Nanobody substitutions against a DNA topoisomerase

The surface this nanobody covers on its target, DNA topoisomerase (ATP-hydrolyzing), is mostly helical, with a few strand and loop residues. Acidic side chains lie among hydrophobic and small polar ones.

Target sequence: MAARARVAAKKAREVTRRKSALDVASLPGKLADCSSKSPEECEIFLVEGDSAGGSTKSGRDSRTQAILPLRGKILNVEKARLDRILNNNEIRQMITAFGTGIGGDFDLAKARYHKIVIMTDADVDGAHIRTLLLTFFYRFMRPLIEAGYVYIAQPPLYKLTQGKQKYYVYNDRELDKLKSELNPTPKWSIARYKGLGEMNADQLWETTMNPEHRALLQVKLEDAIEADQTFEMLMGDVVENRRQFIEDNAVMQT

Starting nanobody: EVQLVESGGGLVQPGGSLRLSCAASGFTFSDYPMSWVRQAPGKGLEWVATIFRILGTAHYVDSVKGRFTISRDNAKKSLYLQMNSLRAEDTAVYYCAKVARRRHGFQSRGQGTLVTVSS

The predicted pose of the binder on its target:
Amino acid sequence: MAARARVAAKKAREVTRRKSALDVASLPGKLADCSSKSPEECEIFLVEGDSAGGSTKSGRDSRTQAILPLRGKILNVEKARLDRILNNNEIRQMITAFGTGIGGDFDLAKARYHKIVIMTDADVDGAHIRTLLLTFFYRFMRPLIEAGYVYIAQPPLYKLTQGKQKYYVYNDRELDKLKSELNPTPKWSIARYKGLGEMNADQLWETTMNPEHRALLQVKLEDAIEADQTFEMLMGDVVENRRQFIEDNAVMQT
Amino acid sequence: EVQLVESGGGLVQPGGSLRLSCAASGFTFSDYPMSWVRQAPGKGLEWVATIFRILGTAHYVDSVKGRFTISRDNAKKSLYLQMNSLRAEDTAVYYCAKVARRRHGFQSRGQGTLVTVSS
């Protein structure tokens, strides 16, 4: 595991060095960068799908919020072995956009954004993308996680409508509380969001991107470790790796 | 210090349902991803499902997808596994497990709860 990550990090380091760090033309064309020159106020949103990417570009604060759409091709990495993750164009585009490098060459001071926000659908594909990205950050950019720069966006699960009033609700507990506090008349209706594509630019801004109203979940190291373990289980036809992992982990204590 | 107590197992016919519970104490439950693992008689441990702390994201081993649902209640410090369409192959002792911090692996598990699926 560690030896494979070191070799893969070395190869990606060589690729990154051939693209000048000062060469703006090397940034991904689909990156909608932010205009601020102060990385500490800049955020990059890694958005699943071109449709949601378009809505986030329209709804964002373009001074501080950059958008990088992630296409379905990032899921092709799950079908390939993780040691080839650095051949994936979506992964390479993220490395270039962050500006930090990877592995032994990782330099947090070169980060172009101090918040990296994973923004995916709440479905199975979105869960796979989050797990893949956390695994990638853990294996190749661990200091990014340790510094607290990695976040997951919380889009709303429900929209409750009562007359002209709209409420965006992020979990079942909030939904139950809201129902208990609202007058039963006029009757309210509830719609469950299936994905980011069901929200327009104004909704995405207000519920998920606006710093005054959003709730970002900061990724901790243990989340990344679990993602790494789960990713190997999801990718593996290798029964022995799964069995060996569980048995080793069942006896280990901290 | 850390305690995990599984319950809800029993004897059930094929096609039936059971809901397992795990009461947790001795750690900040909401800070950790939680898992279910199982051990069939005479076999090694098999990972079943994991629920992340972030967004309640869940992952399952292929053999239980669509039949099992993992969930958690952070206020009650409880982990759950709803098991539907049970098969004889699901017969095992089921353990809830806390993911170890700072390294790969599970830090703790309880005594387990036995699920037997038999006619």

All structures and binding effects here, however plausible, are computed rather than measured. Numbering is sequential along each chain, not by an antibody scheme. Each mutant is compared with the parent sequence, the best design up to that point.

Is P to S at position 33 worth synthesizing for tighter binding? This CDR1 proline rests against target E226.

Prediction: Yes, likely worth it. Serine hydrogen bonds to E226, and its hydroxyl probably suits the acid better than a proline ring does, although binder L45 and I54 also change contacts. S33 enters the parent sequence.

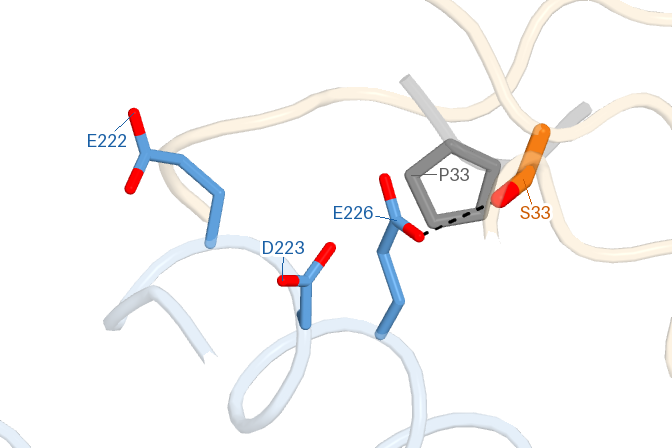
P to S at position 33 with target E222, D223 and E226; the old side chain is gray, the new one orange and the target's residues blue. Each close-up shows one of several predicted models, with close polar atoms joined by dashes; the text counts only contacts that most of the models share.

Is there any binding benefit from T to W at position 57 with Q to D at position 107? In CDR2, T57 touches target A127 and hydrogen bonds to R130; in CDR3, Q107 only grazes the target.

Prediction: Yes, a predicted benefit, and both are kept. Tryptophan lies against target R130, L134 and I152, while binder D107 stays peripheral. Burying more nonpolar surface may explain the gain, but neither substitution is tested alone.

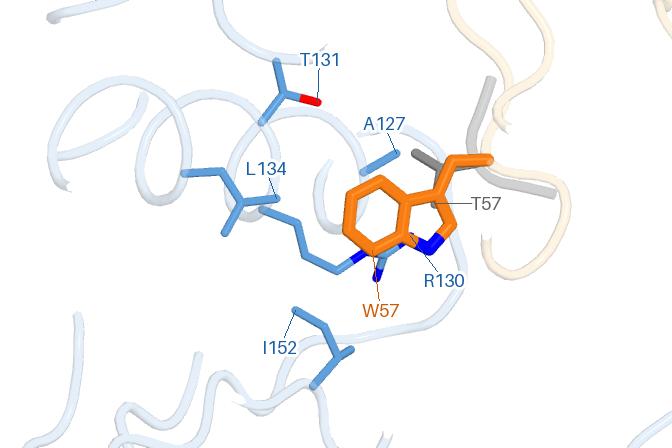
T to W at position 57 with target R130, L134 and I152.

Does G to N at position 105 compromise recognition of the target? The backbone of this CDR3 glycine hydrogen bonds to target Q229.

Prediction: Yes, severely. No reliable binding arrangement emerges, perhaps because the loop has no room for a side chain here.

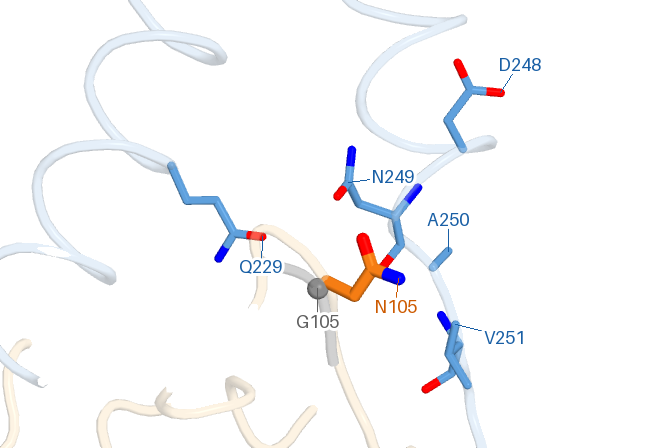
G to N at position 105, overlaid on the parent's pose, with target Q229, D248 and N249.

How does F to N at position 106 rate as a modification? This CDR3 residue shares a backbone hydrogen bond with the backbone of target N249.

Prediction: Very harmful, most likely. The mutant cannot be placed on the target with confidence. Asparagine could make the same backbone bond, so the ring may support the loop's shape.

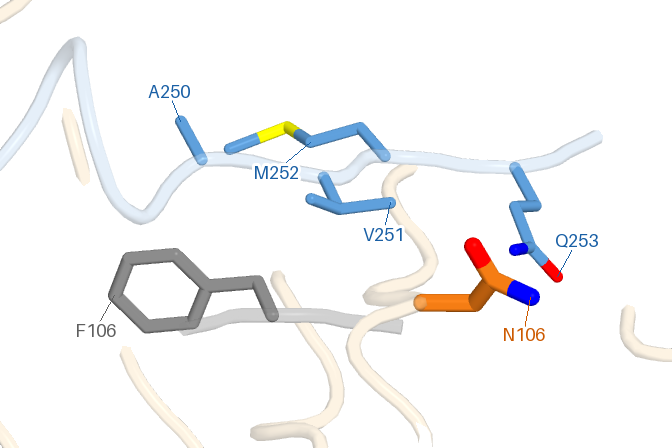
F to N at position 106, overlaid on the parent's pose, with target A250, V251 and M252.

Is F to P at position 52 with I to N at position 54 worth making? In CDR2, F52 lies against target E226, A227 and T230, and I54 against target L217 and D223.

Prediction: No, it probably binds far worse. Both new residues scarcely reach the target, and binder W57 shifts away from target R130 and L134. Lost packing or a loop distorted by proline could be responsible.

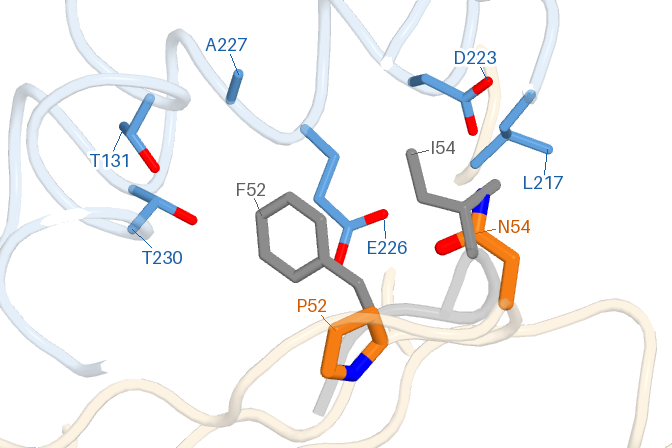
F to P at position 52 and I to N at position 54 with target L217, D223, E226 and T230.

Does binding benefit from R to G at position 102? This CDR3 arginine forms a salt bridge with target E222.

Prediction: Yes, a benefit is expected. Glycine gives up the bridge, while binder V99 regains contact with target E226. A more flexible loop may settle better. G102 joins the parent sequence.

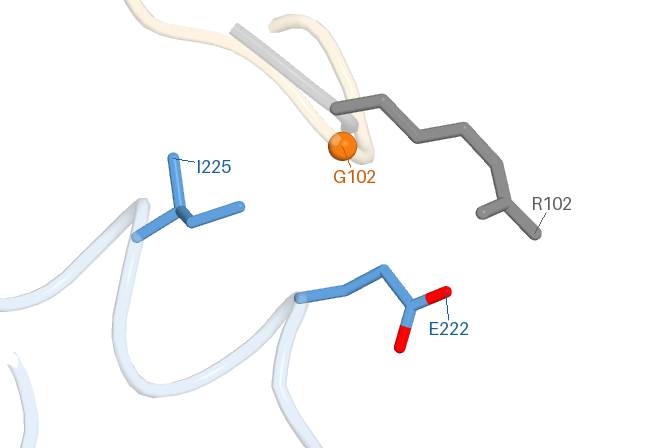
R to G at position 102 with target E222 and I225.

Does A to T at position 58 compromise recognition? This CDR2 alanine only brushes target A127.

Prediction: No, recognition looks unaffected. Threonine makes equally little contact, probably explaining the tolerance. The parent sequence keeps A58.

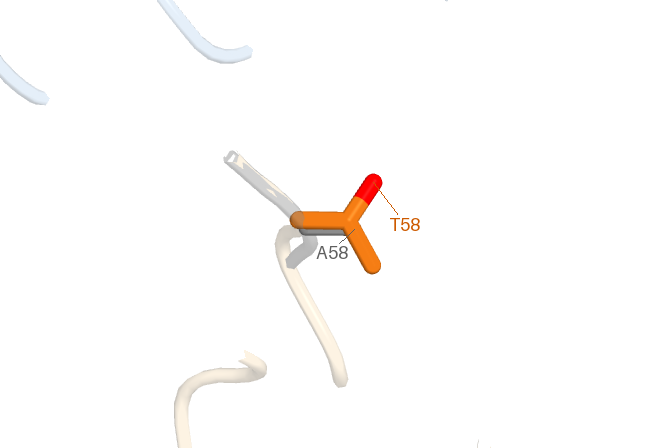
A to T at position 58, with no target residue near enough to draw.

How does G to A at position 105 rate? Glycine contributes its backbone hydrogen bond to target Q229.

Prediction: Very harmful, most likely. The bond disappears, and alanine merely skims target Q229 and D248. Even a methyl group seems too much, suggesting a tight space or a backbone conformation that favors glycine.

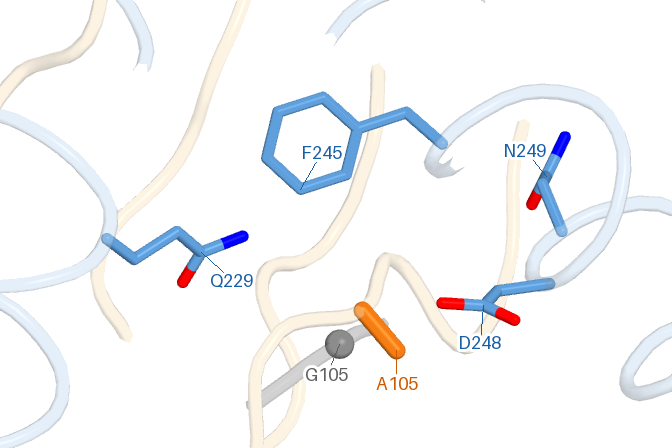
G to A at position 105 with target Q229, F245 and D248.

Is R to G at position 103 worth synthesizing? This CDR3 arginine has only marginal contact with target I225 and N249.

Prediction: No, it probably binds much worse. No dependable model of the complex results. Arginine's sparse contacts do not explain the loss.

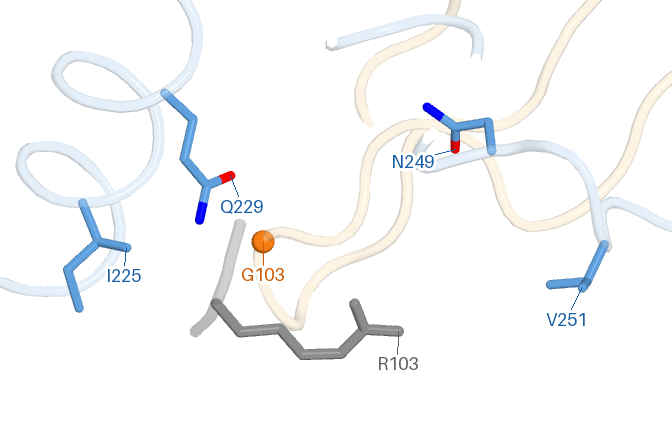
R to G at position 103 with target I225, Q229 and N249.

Is there any benefit from S to K at position 33 with G to Q at position 105? The serine hydrogen bonds to target E226, and the glycine backbone to target Q229.

Prediction: None. The pair is a large predicted liability, leaving the binder's placement uncertain. Losing glycine could suffice, given the single substitutions there, so lysine's effect is unknown.

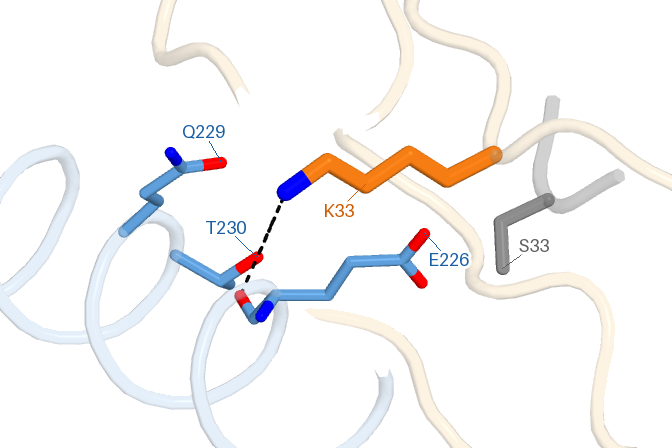
S to K at position 33 with target E226, Q229 and T230.

Does G to D at position 105 compromise recognition? The parent's glycine meets target Q229 through its backbone.

Prediction: Yes, recognition is expected to suffer greatly. No convincing pose is found. Since uncharged replacements also fare badly, the loss of glycine probably matters more than the added charge.

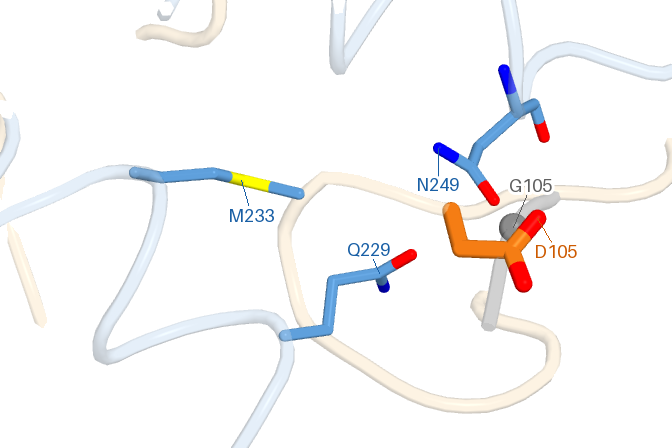
G to D at position 105, overlaid on the parent's pose, with target Q229, M233 and N249.

How does H to K at position 104 rate? This CDR3 histidine sits against target I225, Q229 and F245 and hydrogen bonds to D228.

Prediction: Harmful, most likely. Lysine forms salt bridges with target D228 and E232, but loses I225 and approaches the target's positive R139. Repulsion and a poorer fit may outweigh the bridges.

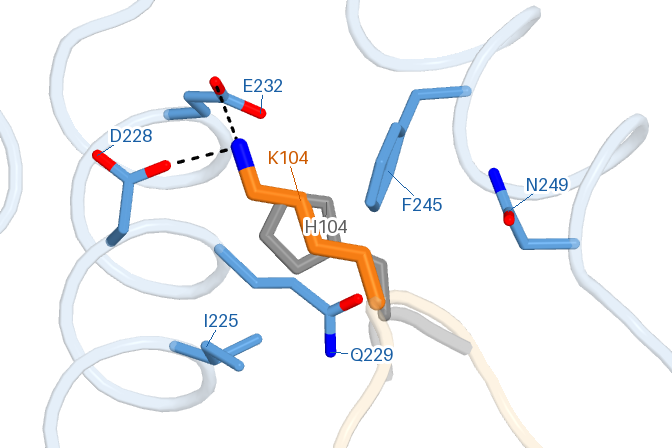
H to K at position 104 with target I225, D228 and E232.

Is F to R at position 106 worth making for tighter binding? In the current parent sequence, phenylalanine contacts target M233 as well as bonding to the backbone of target N249.

Prediction: No, it probably binds far worse. The mutant has no trustworthy pose. Together with the asparagine result, this suggests a need for a hydrophobic side chain.

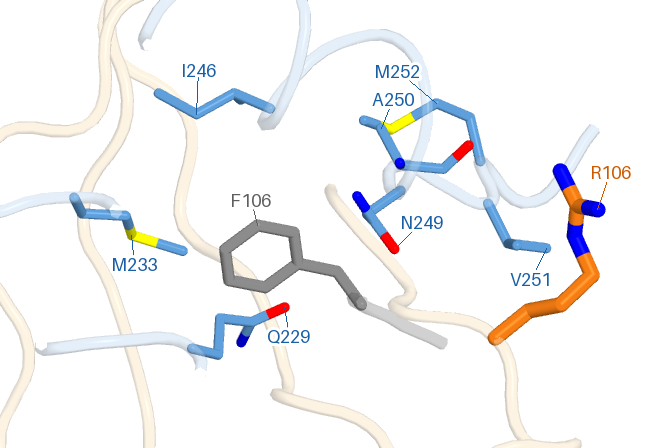
F to R at position 106, overlaid on the parent's pose, with target M233, I246 and N249.

Is there any binding benefit from H to S at position 104? Histidine spans target I225, D228, Q229 and F245.

Prediction: None. It is a major predicted liability. Serine retains only the F245 contact and is presumably too short to reach the others.

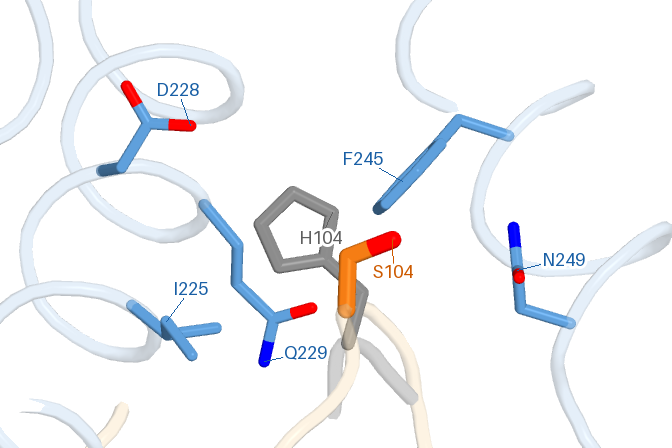
H to S at position 104 with target D228, Q229 and F245.

Does F to Y at position 52 compromise recognition? The phenylalanine ring covers target E226, A227 and T230.

Prediction: Yes, modelled recognition weakens. Tyrosine keeps the A227 contact but trades the other packing for hydrogen bonds to T230 and the E226 backbone. These may not repay the cost of burying a hydroxyl.

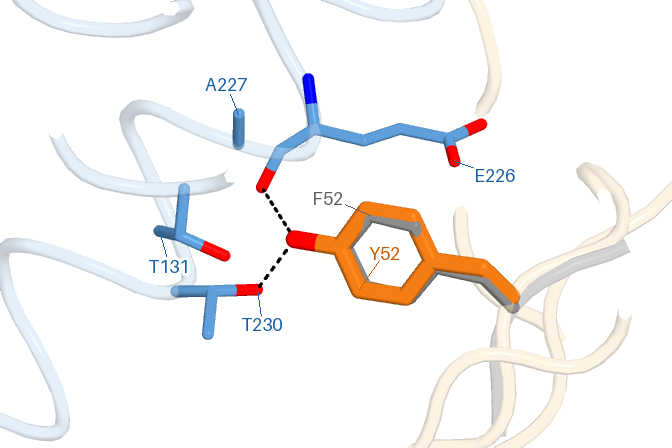
F to Y at position 52 with target E226, A227 and T230.

How does H to E at position 59 rate? This CDR2 histidine touches target A127, H128, T230 and L234 and hydrogen bonds to T131.

Prediction: Beneficial, most likely. Glutamate hydrogen bonds to both H128 and T131, while binder W47, L55 and W57 gain packing. A carboxylate plausibly suits these two hydrogen bond donors. E59 is carried forward.

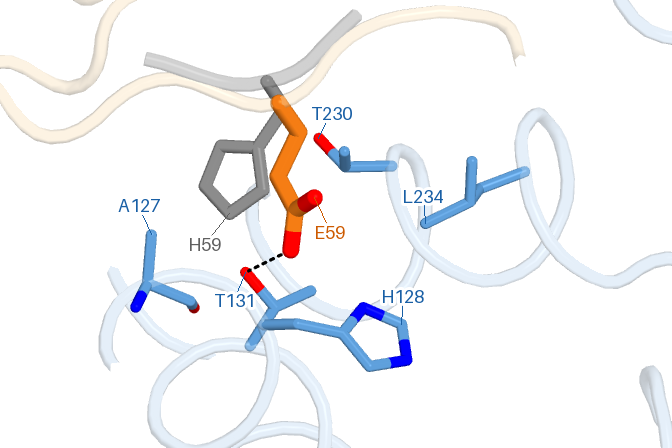
H to E at position 59 with target H128, T131 and T230.

Is W to S at position 57 with H to R at position 104 worth synthesizing? Tryptophan covers target A127, R130, L134 and I152 and hydrogen bonds to T131; histidine engages target I225, D228, Q229 and F245.

Prediction: No, it probably binds worse. Serine hardly meets the target. Arginine forms a salt bridge with target D228 but loses I225 and nears the like-charged R139. Either substitution could account for the decline.

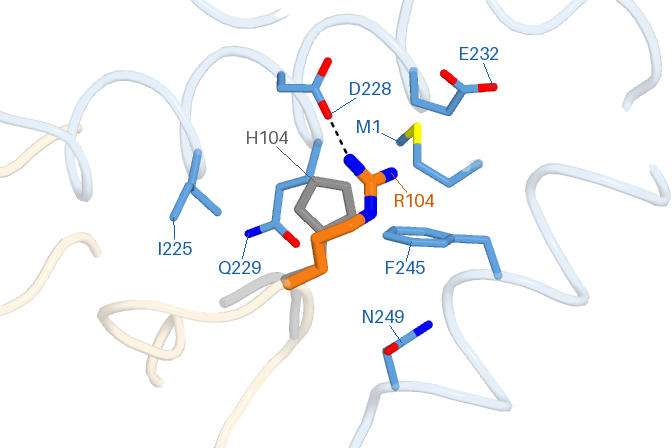
H to R at position 104 with target D228, Q229 and F245.

The best design in the series carries S33, W57, E59, G102 and D107. It ranks far above the start, with a confidently predicted interface.

Final nanobody: EVQLVESGGGLVQPGGSLRLSCAASGFTFSDYSMSWVRQAPGKGLEWVATIFRILGWAEYVDSVKGRFTISRDNAKKSLYLQMNSLRAEDTAVYYCAKVARGRHGFDSRGQGTLVTVSS

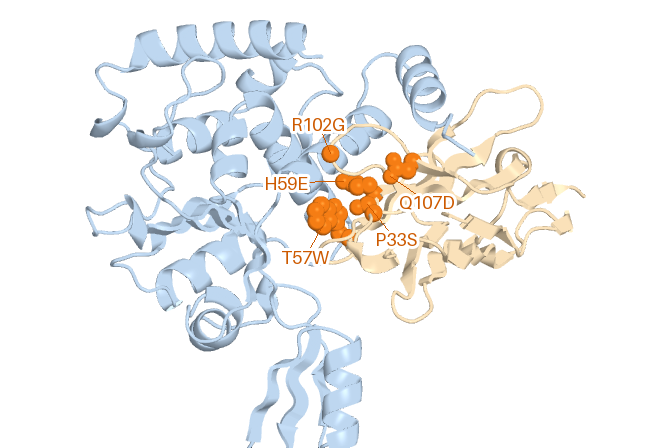
The whole final complex, with the target pale blue, the binder pale orange and side chains that differ from the start as orange spheres.

For this target, the predictions favor a largely hydrophobic CDR2: phenylalanine at 52 against target E226, A227 and T230, supported by binder I54, L55 and probably W57. Framework W47 covers further nonpolar surface around target M233 and I246. Well-placed hydrogen bonding groups are favored too, with serine at 33 facing target E226 and glutamate at 59 facing target H128 and T131.

In CDR3, the predictions favor glycine at 102 and keeping R103, H104, G105 and F106. They argue against a side chain at 105, a polar or charged residue at 106, serine or lysine at 104, and a ring hydroxyl at 52. Although the surface is acidic, close fit appears to count for more than extra salt bridges.